# Fitting a minibinder to the strands and loops of a PemK-like protein

How can a small helical protein grip a surface where nonpolar groups, charges and exposed backbone lie side by side? Covering a nonpolar patch releases water, but covering a polar group costs energy unless the binder supplies a new partner. This site, on a PemK-like protein from a Vulcanimicrobiota bacterium, posed both problems. Its strands offered V8, R25, P26 and R91, and its loops offered R67, Y70, C71, S72, T93 and E94.

Target sequence: MTPGSIVVVDWRDALPESGEPSKQRPAVVVGRGDLFHGDFGYLLVVPLTGDAAMCIAEASVEVPPTRENYCSKRCYALSWNVQSVPKRRVRATEARVTAAELKAIRDQIARLVER

The starting design was a minibinder of 67 residues: GMSKADVMRERLREMDENGDGSLVTVAPALAELDRDEAAEVLREYDPSFSDDRIDNIRAFARRFAAQ

Backbone model:
């Protein structure tokens, strides 16, 4: 899994007694490949959604359908919701966002934590 | 029971209800279908899908399921 990969993340409820079923959701890998590869057990990702209501200006990136991303409709990468996830919850796919989209997501994350 | 095609239709319905626009989460169900079933279900879901896009999506799903 490399930066820009779309992955399937199991967003299992952290409170097992809730009884809610496990939810598998797409996300974009955004962590630096030189830091998050190999034996390190986590990835840094942002959720990918079709729900525009989740977007925040300058903290979300539009991801329209392409041959490489396998989106059925316009999606949004939620830069504001960047998260670490254990690799064991992650299943790799071939789907990818564009290099420009990855750069836009990373630029937003940088601005959110430095400016 | 439900046919594999009906399972896939249900997964697509759930995907839309959850506001999810990515087909990566339904790829395992899609990989269970033969080519004609996959084309039928995907065309029903979005009539604008070209044959080339359907073939591309199905090939992706089958590679994903094989890993």
């Amino acid at each position: 899994m490399t930066p820009g990969s779309i992955v399937v993340v199991d967003w299992r409820d952290a409170l097992p007694e809730s009884g809610e079923p496990s939810k598998q959701r797409p996300a974009v890998v955004v962590g630096r490949g030189d830091l998050f590869h190999g034996d390190f057990g986590y990835l840094l990702v942002v959720p990918l959604t079709g729900d525009a209501a989740m977007c925040i200006a300058e903290a979300s990136v539009e991801v329209p359908p392409t041959r490489e991303n396998y989106c059925s409709k316009r999606c949004y990468a939620l830069s504001w919701n960047v998260q670490s996830v254990p690799k064991r919850r992650v299943r790799a796919t071939e789907a990818r966002v564009t290099a420009a989209e990855l750069k836009a997501i990373r630029d937003q994350i940088a601005r959110l934590v430095e400016r | 029971g439900m046919s594999k095609a009906d399972v896939m239709r249900e997964r697509l319905r759930e995907m839309d209800e959850n506001g999810d626009g990515s087909l990566v989460t339904v790829a395992p169900a899609l990989a269970e279908l033969d080519r004609d079933e996959a084309a039928e279900v995907l065309r029903e879901y979005d009539p604008s899908f070209s044959d080339d896009r359907i073939d591309n999506i199905r090939a992706f799903a089958r590679r994903f399921a094989a890993q």

All the complexes were computer models, and every binding outcome was a prediction drawn from them rather than a measurement. Each mutant carried one substitution in the binder and was compared with the reference, meaning the best design up to that point.

## Helix 4 and the loop before helix 2

The bottom line on F60Y was much poorer predicted binding. Binder F60, in helix 4, rested against target Y70, T93 and E94, and tyrosine kept those neighbors, while binder F49 lost touch with target S72. The contacts did not account for so large a drop. One possibility was that the added hydroxyl crowded the site or was buried without a partner.

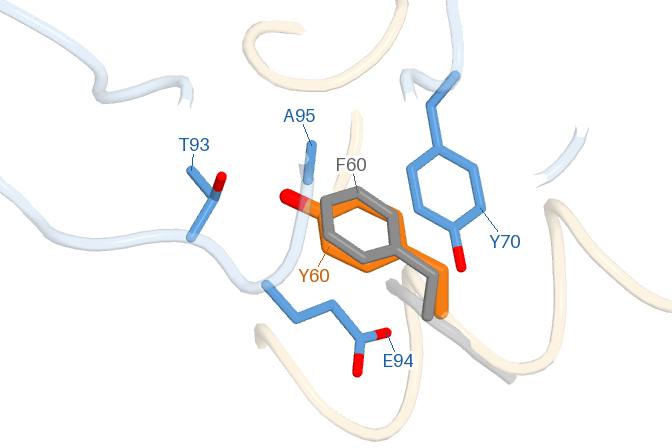
F60Y beside target Y70, T93, E94 and A95, with the old side chain in gray, the new one in orange and target residues in blue. In every panel, a dashed line is a polar contact in that particular model; the text follows the consensus of the predictions, so the two can differ.

On a quick look at the prediction, F60R seemed to hurt binding badly. Arginine might in principle have paired with target E94, but the mutant could not be placed on the target with confidence. Taken with the tyrosine result, this suggested that the site preferred a wholly nonpolar ring to a side chain with a polar tip.

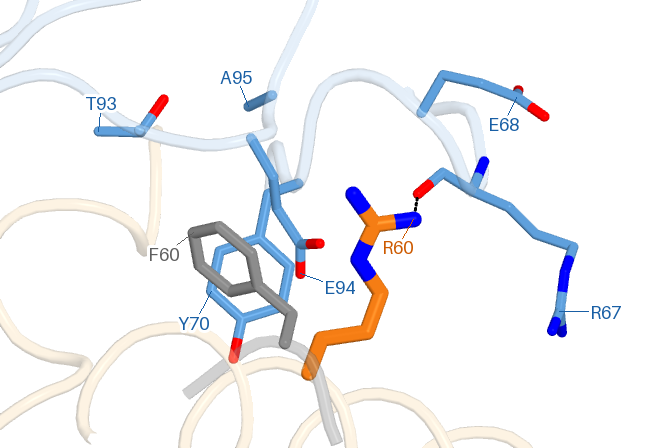
F60R with target R67, E68, Y70, T93, E94 and A95.

For the S22N mutant, predicted binding was stronger than that of the reference. In the loop before helix 2, binder S22 had lain against target P26. Asparagine kept that contact and added a hydrogen bond to the backbone of target N69, plausibly because its amide reached farther than the serine hydroxyl.

The surroundings shifted too. Binder N56 gained a hydrogen bond to target Y70, binder T25 moved from target R25 to P26, and binder V24 and F49 lost contact with target I6 and S72, respectively. S22N was carried forward as the new reference.

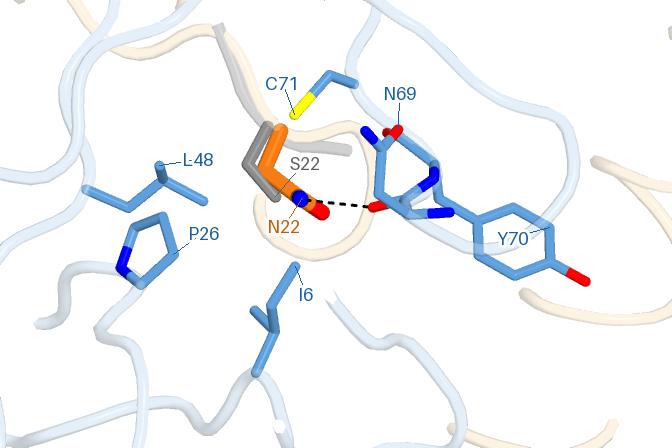
S22N with target I6, P26, L48, N69, Y70 and C71.

## Positions in helices 4 and 1

I57V was computed to bind about as tightly as the reference. Binder I57, in helix 4, only grazed target Y70, as did the smaller valine, so the missing carbon probably contributed little. Binder Y45 lost its contacts with target S72, and binder N56 its hydrogen bond to target Y70, without evident cost. The substitution was not kept.

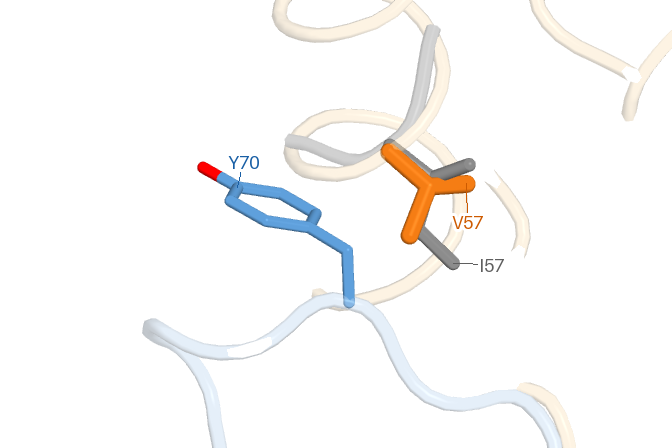
I57V with target Y70.

Computationally, the binder carrying N56W compared very unfavorably with the reference. Binder N56 had sat against target R67 and Y70, hydrogen bonding to the backbone of the former as well as to the latter. With tryptophan, no reliable arrangement of the complex emerged. A large indole probably could neither fit the space nor reproduce the bonds of a compact amide.

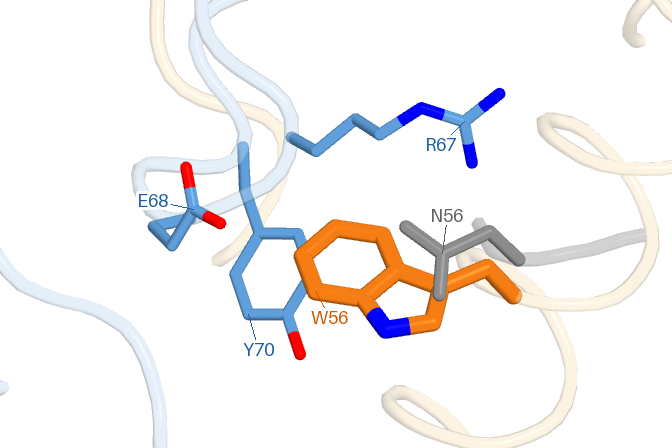
N56W with target R67, E68 and Y70.

D6E left predicted binding essentially unaffected. Neither the aspartate nor the glutamate at this helix 1 position made a lasting contact with the target. Lengthening an acid away from the interface gave it nothing new to hold, and the reference stood.

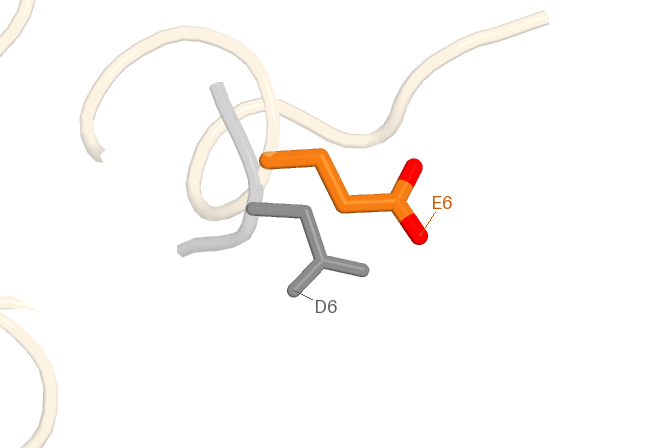
D6E, with no target residue near enough to be drawn.

## The helix 4 face and neighboring helix 3

F64M seemed to hurt binding in the model. Near the end of helix 4, binder F64 had spread across target V8, R91 and T93, while its backbone hydrogen bonded to target R91. Methionine retained only the T93 contact. Binder N22 picked up target L48 and C71, and binder N56 lost its bond to target Y70. The likeliest reading was that a thin, flexible chain covered this patch less well than a broad ring.

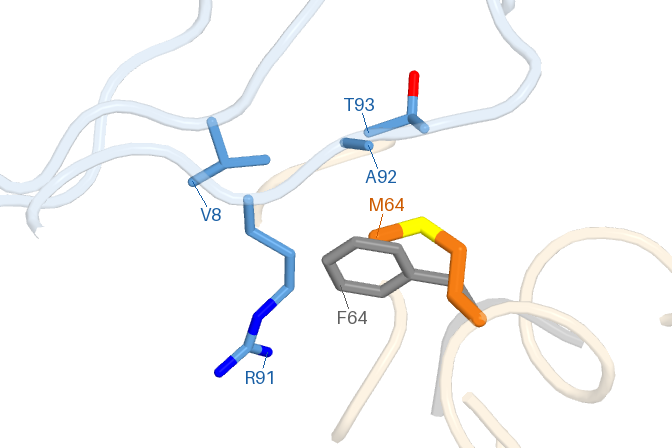
F64M with target V8, R91, A92 and T93.

The R53S mutant had far weaker predicted binding than the reference. Binder R53 had reached from helix 4 to hydrogen bond with the backbone of target C71, whereas serine made no stable contact. Binder N56 also came away from target Y70 entirely, although binder N22 gained target L48. The long arginine may have helped seat the helix against this target loop, besides supplying its own bond.

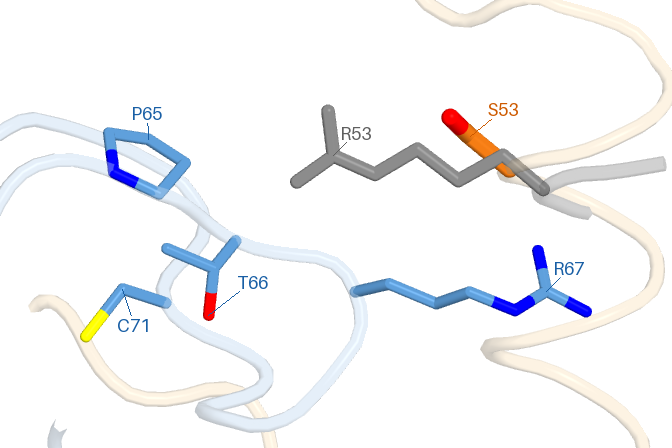
R53S with target P65, T66, R67 and C71.

R63Y was predicted to bind far more loosely than the reference. Binder R63 had lain along target E94 and formed a salt bridge with it. The mutant gave no trustworthy binding geometry, so its new contacts could not be read. A neutral tyrosine could not supply the complementary charge, and its rigid ring may also have fitted poorly.

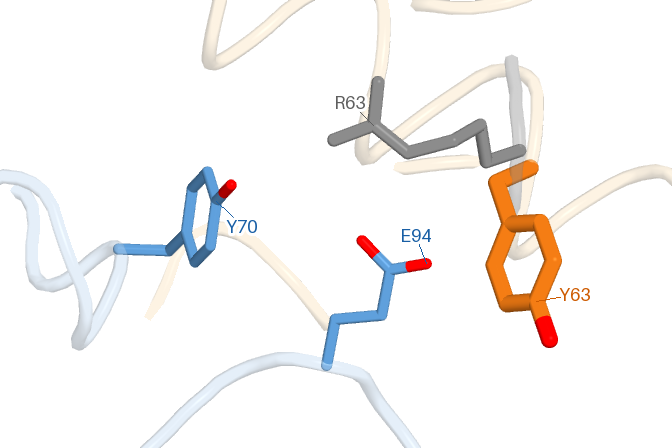
R63Y with target Y70 and E94.

In the calculation, the binder carrying D52N fared worse than the reference. Binder D52, in helix 4, had formed a salt bridge with target R67. Asparagine held no persistent contact, and nearby binder N56 stopped packing against that same target arginine. Because aspartate and asparagine are nearly the same shape, the comparison pointed to the negative charge as the useful feature.

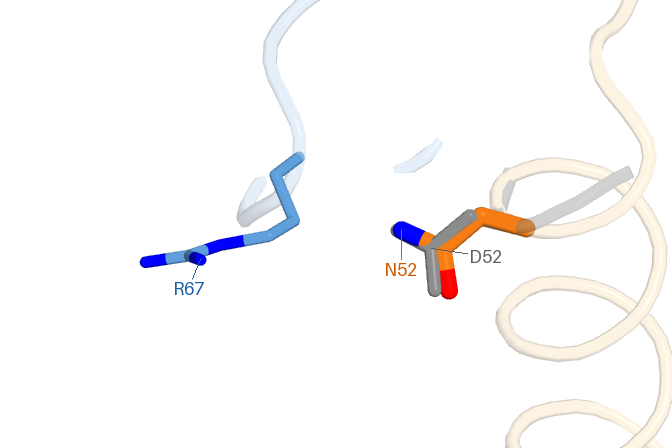
D52N with target R67.

The verdict on Y45I was little change in predicted binding. Binder Y45, in helix 3, had both touched and hydrogen bonded to target S72, which isoleucine merely brushed. Binder D20 replaced binder T25 against target P26, and binder R53 lost its bond to the backbone of target C71. The tyrosine thus appeared dispensable, and that lost bond alone seemed unlikely to explain the earlier R53S penalty. The reference was retained.

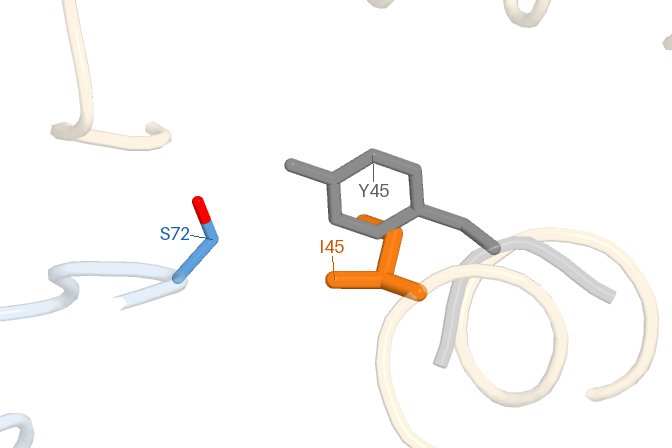
Y45I with target S72.

F64L appeared to weaken binding in the model. Like methionine, leucine touched only target T93, giving up target V8 and R91 along with the backbone hydrogen bond. Binder N22 again gained target L48 and C71 without making up the difference. Since both nonpolar replacements behaved alike, the position seemed to need the breadth of phenylalanine as well as its hydrophobicity.

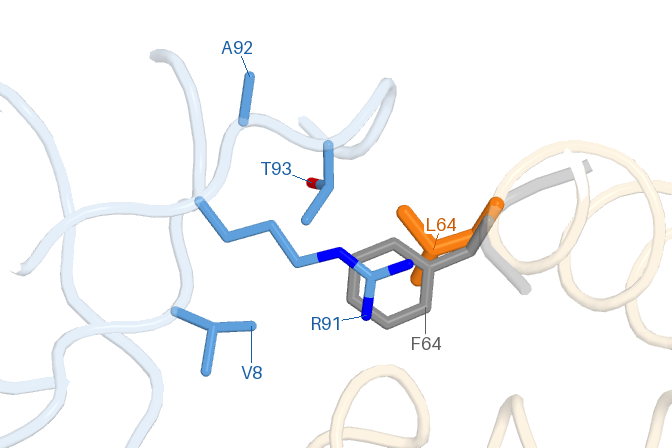
F64L with target V8, R91, A92 and T93.

## The nonpolar contacts around target V8 and P26

Predicted binding of the V24I mutant was weaker than that of the reference. Binder V24, in helix 2, sat against target V8, and isoleucine kept this contact while extending to target T93. Binder N22 gained target C71, but binder N56 lost its bond to target Y70. The contacts gave no clear explanation, though the extra carbon may have nudged an already snug interface out of position.

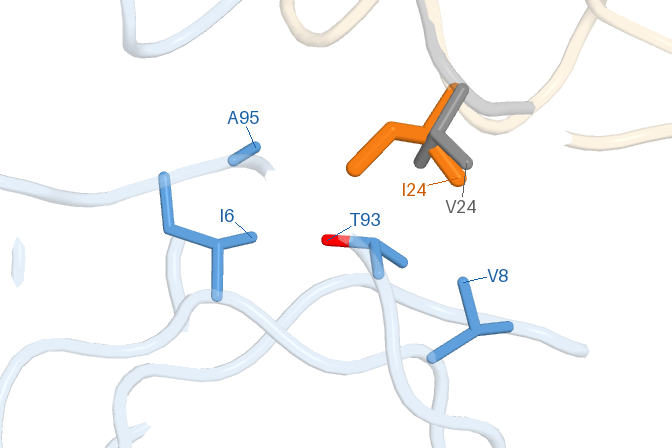
V24I with target I6, V8, T93 and A95.

F60Y, now made in the reference containing N22, was again expected to bind much more loosely. Here binder F60 touched target Y70, T93, E94 and A95, and tyrosine kept only Y70 and E94. Binder V24 slid from target V8 to Y70, and binder Y45 left target S72, while binder D20 and N22 gained target P26 and C71, respectively. The repeated penalty supported the inference that this site accommodated a polar tip poorly.

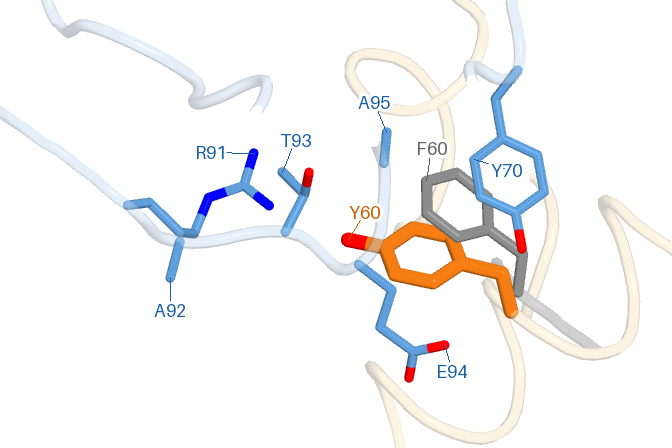
F60Y with target Y70, R91, A92, T93, E94 and A95.

Computationally, the binder carrying T25V compared favorably with the reference. Both threonine and valine at this helix 2 position rested on target P26, so the pattern of contacts did not explain the gain. Valine has nearly the shape of threonine, with a methyl in place of the hydroxyl, and probably made a better partner for the nonpolar proline ring. T25V joined S22N in the reference.

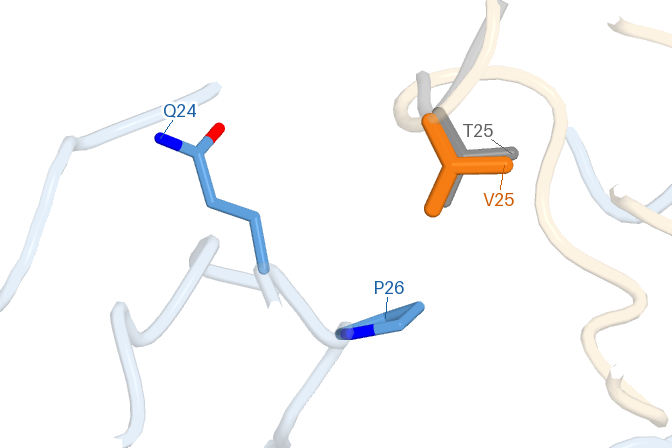
T25V with target Q24 and P26.

## Either side of the binder's glycine-containing loop

The upshot of N18D was no appreciable change in predicted binding. Binder N18, at the end of helix 1, hydrogen bonded to target R25 through its backbone. Aspartate preserved that bond and added a salt bridge to target K23. An exposed ion pair can gain little over the hydration it replaces, which may have been the case here. The substitution was not adopted.

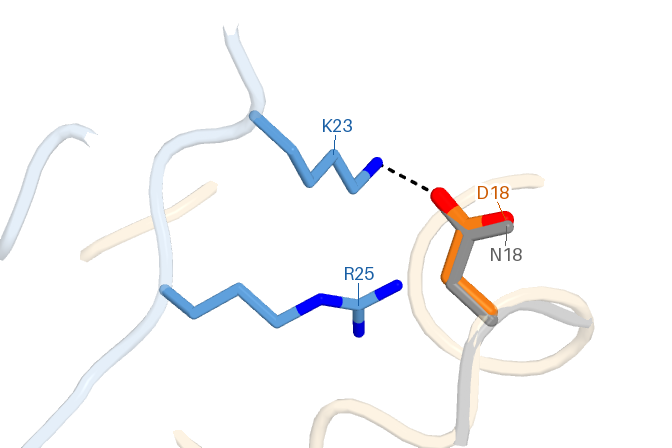
N18D with target K23 and R25.

L23F seemed to help binding in the model. Binder L23, at the start of helix 2, made a backbone-to-backbone hydrogen bond with target Y70 and leaned on target S72. Phenylalanine kept both and also reached target C71, while binder M15 came into contact with target S72. The larger ring probably covered more of this loop without disturbing the backbone pairing, and L23F was carried forward.

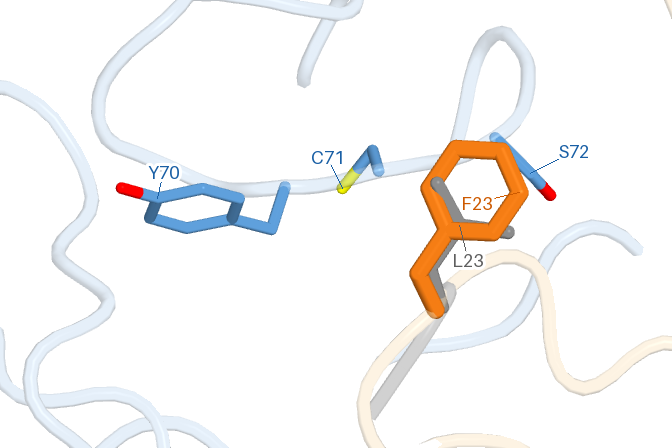
L23F with target Y70, C71 and S72.

## What this target wants from a binder

The best design combined S22N, T25V and L23F. Its interface was modeled with confidence, and its predicted binding was far better than that of the starting design.

Final sequence: GMSKADVMRERLREMDENGDGNFVVVAPALAELDRDEAAEVLREYDPSFSDDRIDNIRAFARRFAAQ

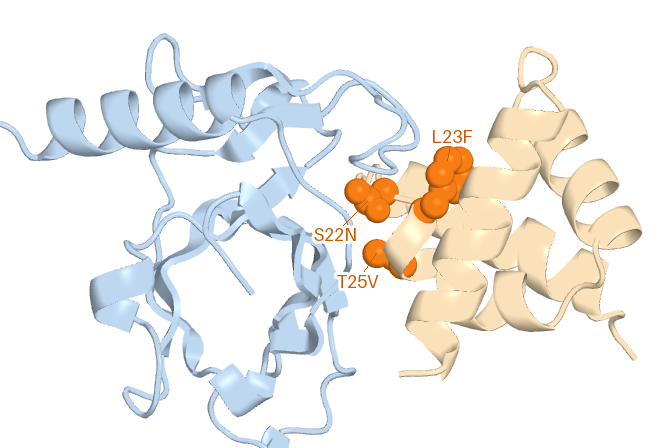
The whole final complex, with the target in pale blue, the binder in pale orange and the side chains that differ from the start as orange spheres.

The predictions favored a binder that paired with the target's exposed backbone and fitted nonpolar groups closely around those bonds. The backbones of binder G19, G21 and F23 paired with those of target G50, S72 and Y70, although the glycines were never varied. Beside them, the preferred side chains were an amide at binder 22 to reach the backbone of target N69, an aromatic ring at 23 over target C71 and S72, and compact valines at 24 and 25 against target V8 and P26.

Along helix 4, the models favored phenylalanine at binder 60 against target Y70, T93, E94 and A95, and again at 64 across target V8, R91 and T93. They also favored a negative charge at binder 52 for target R67, arginine at 63 for target E94, and a long arginine at 53 and a small amide at 56 for the target loop spanning R67 to C71.

Binder positions 6, 18, 45 and 57 tolerated the substitutions tried. The predictions argued against a polar tip at 60, added bulk at 24 or 56, a nonaromatic replacement at 64, and giving up the charged side chains at 52, 53 or 63.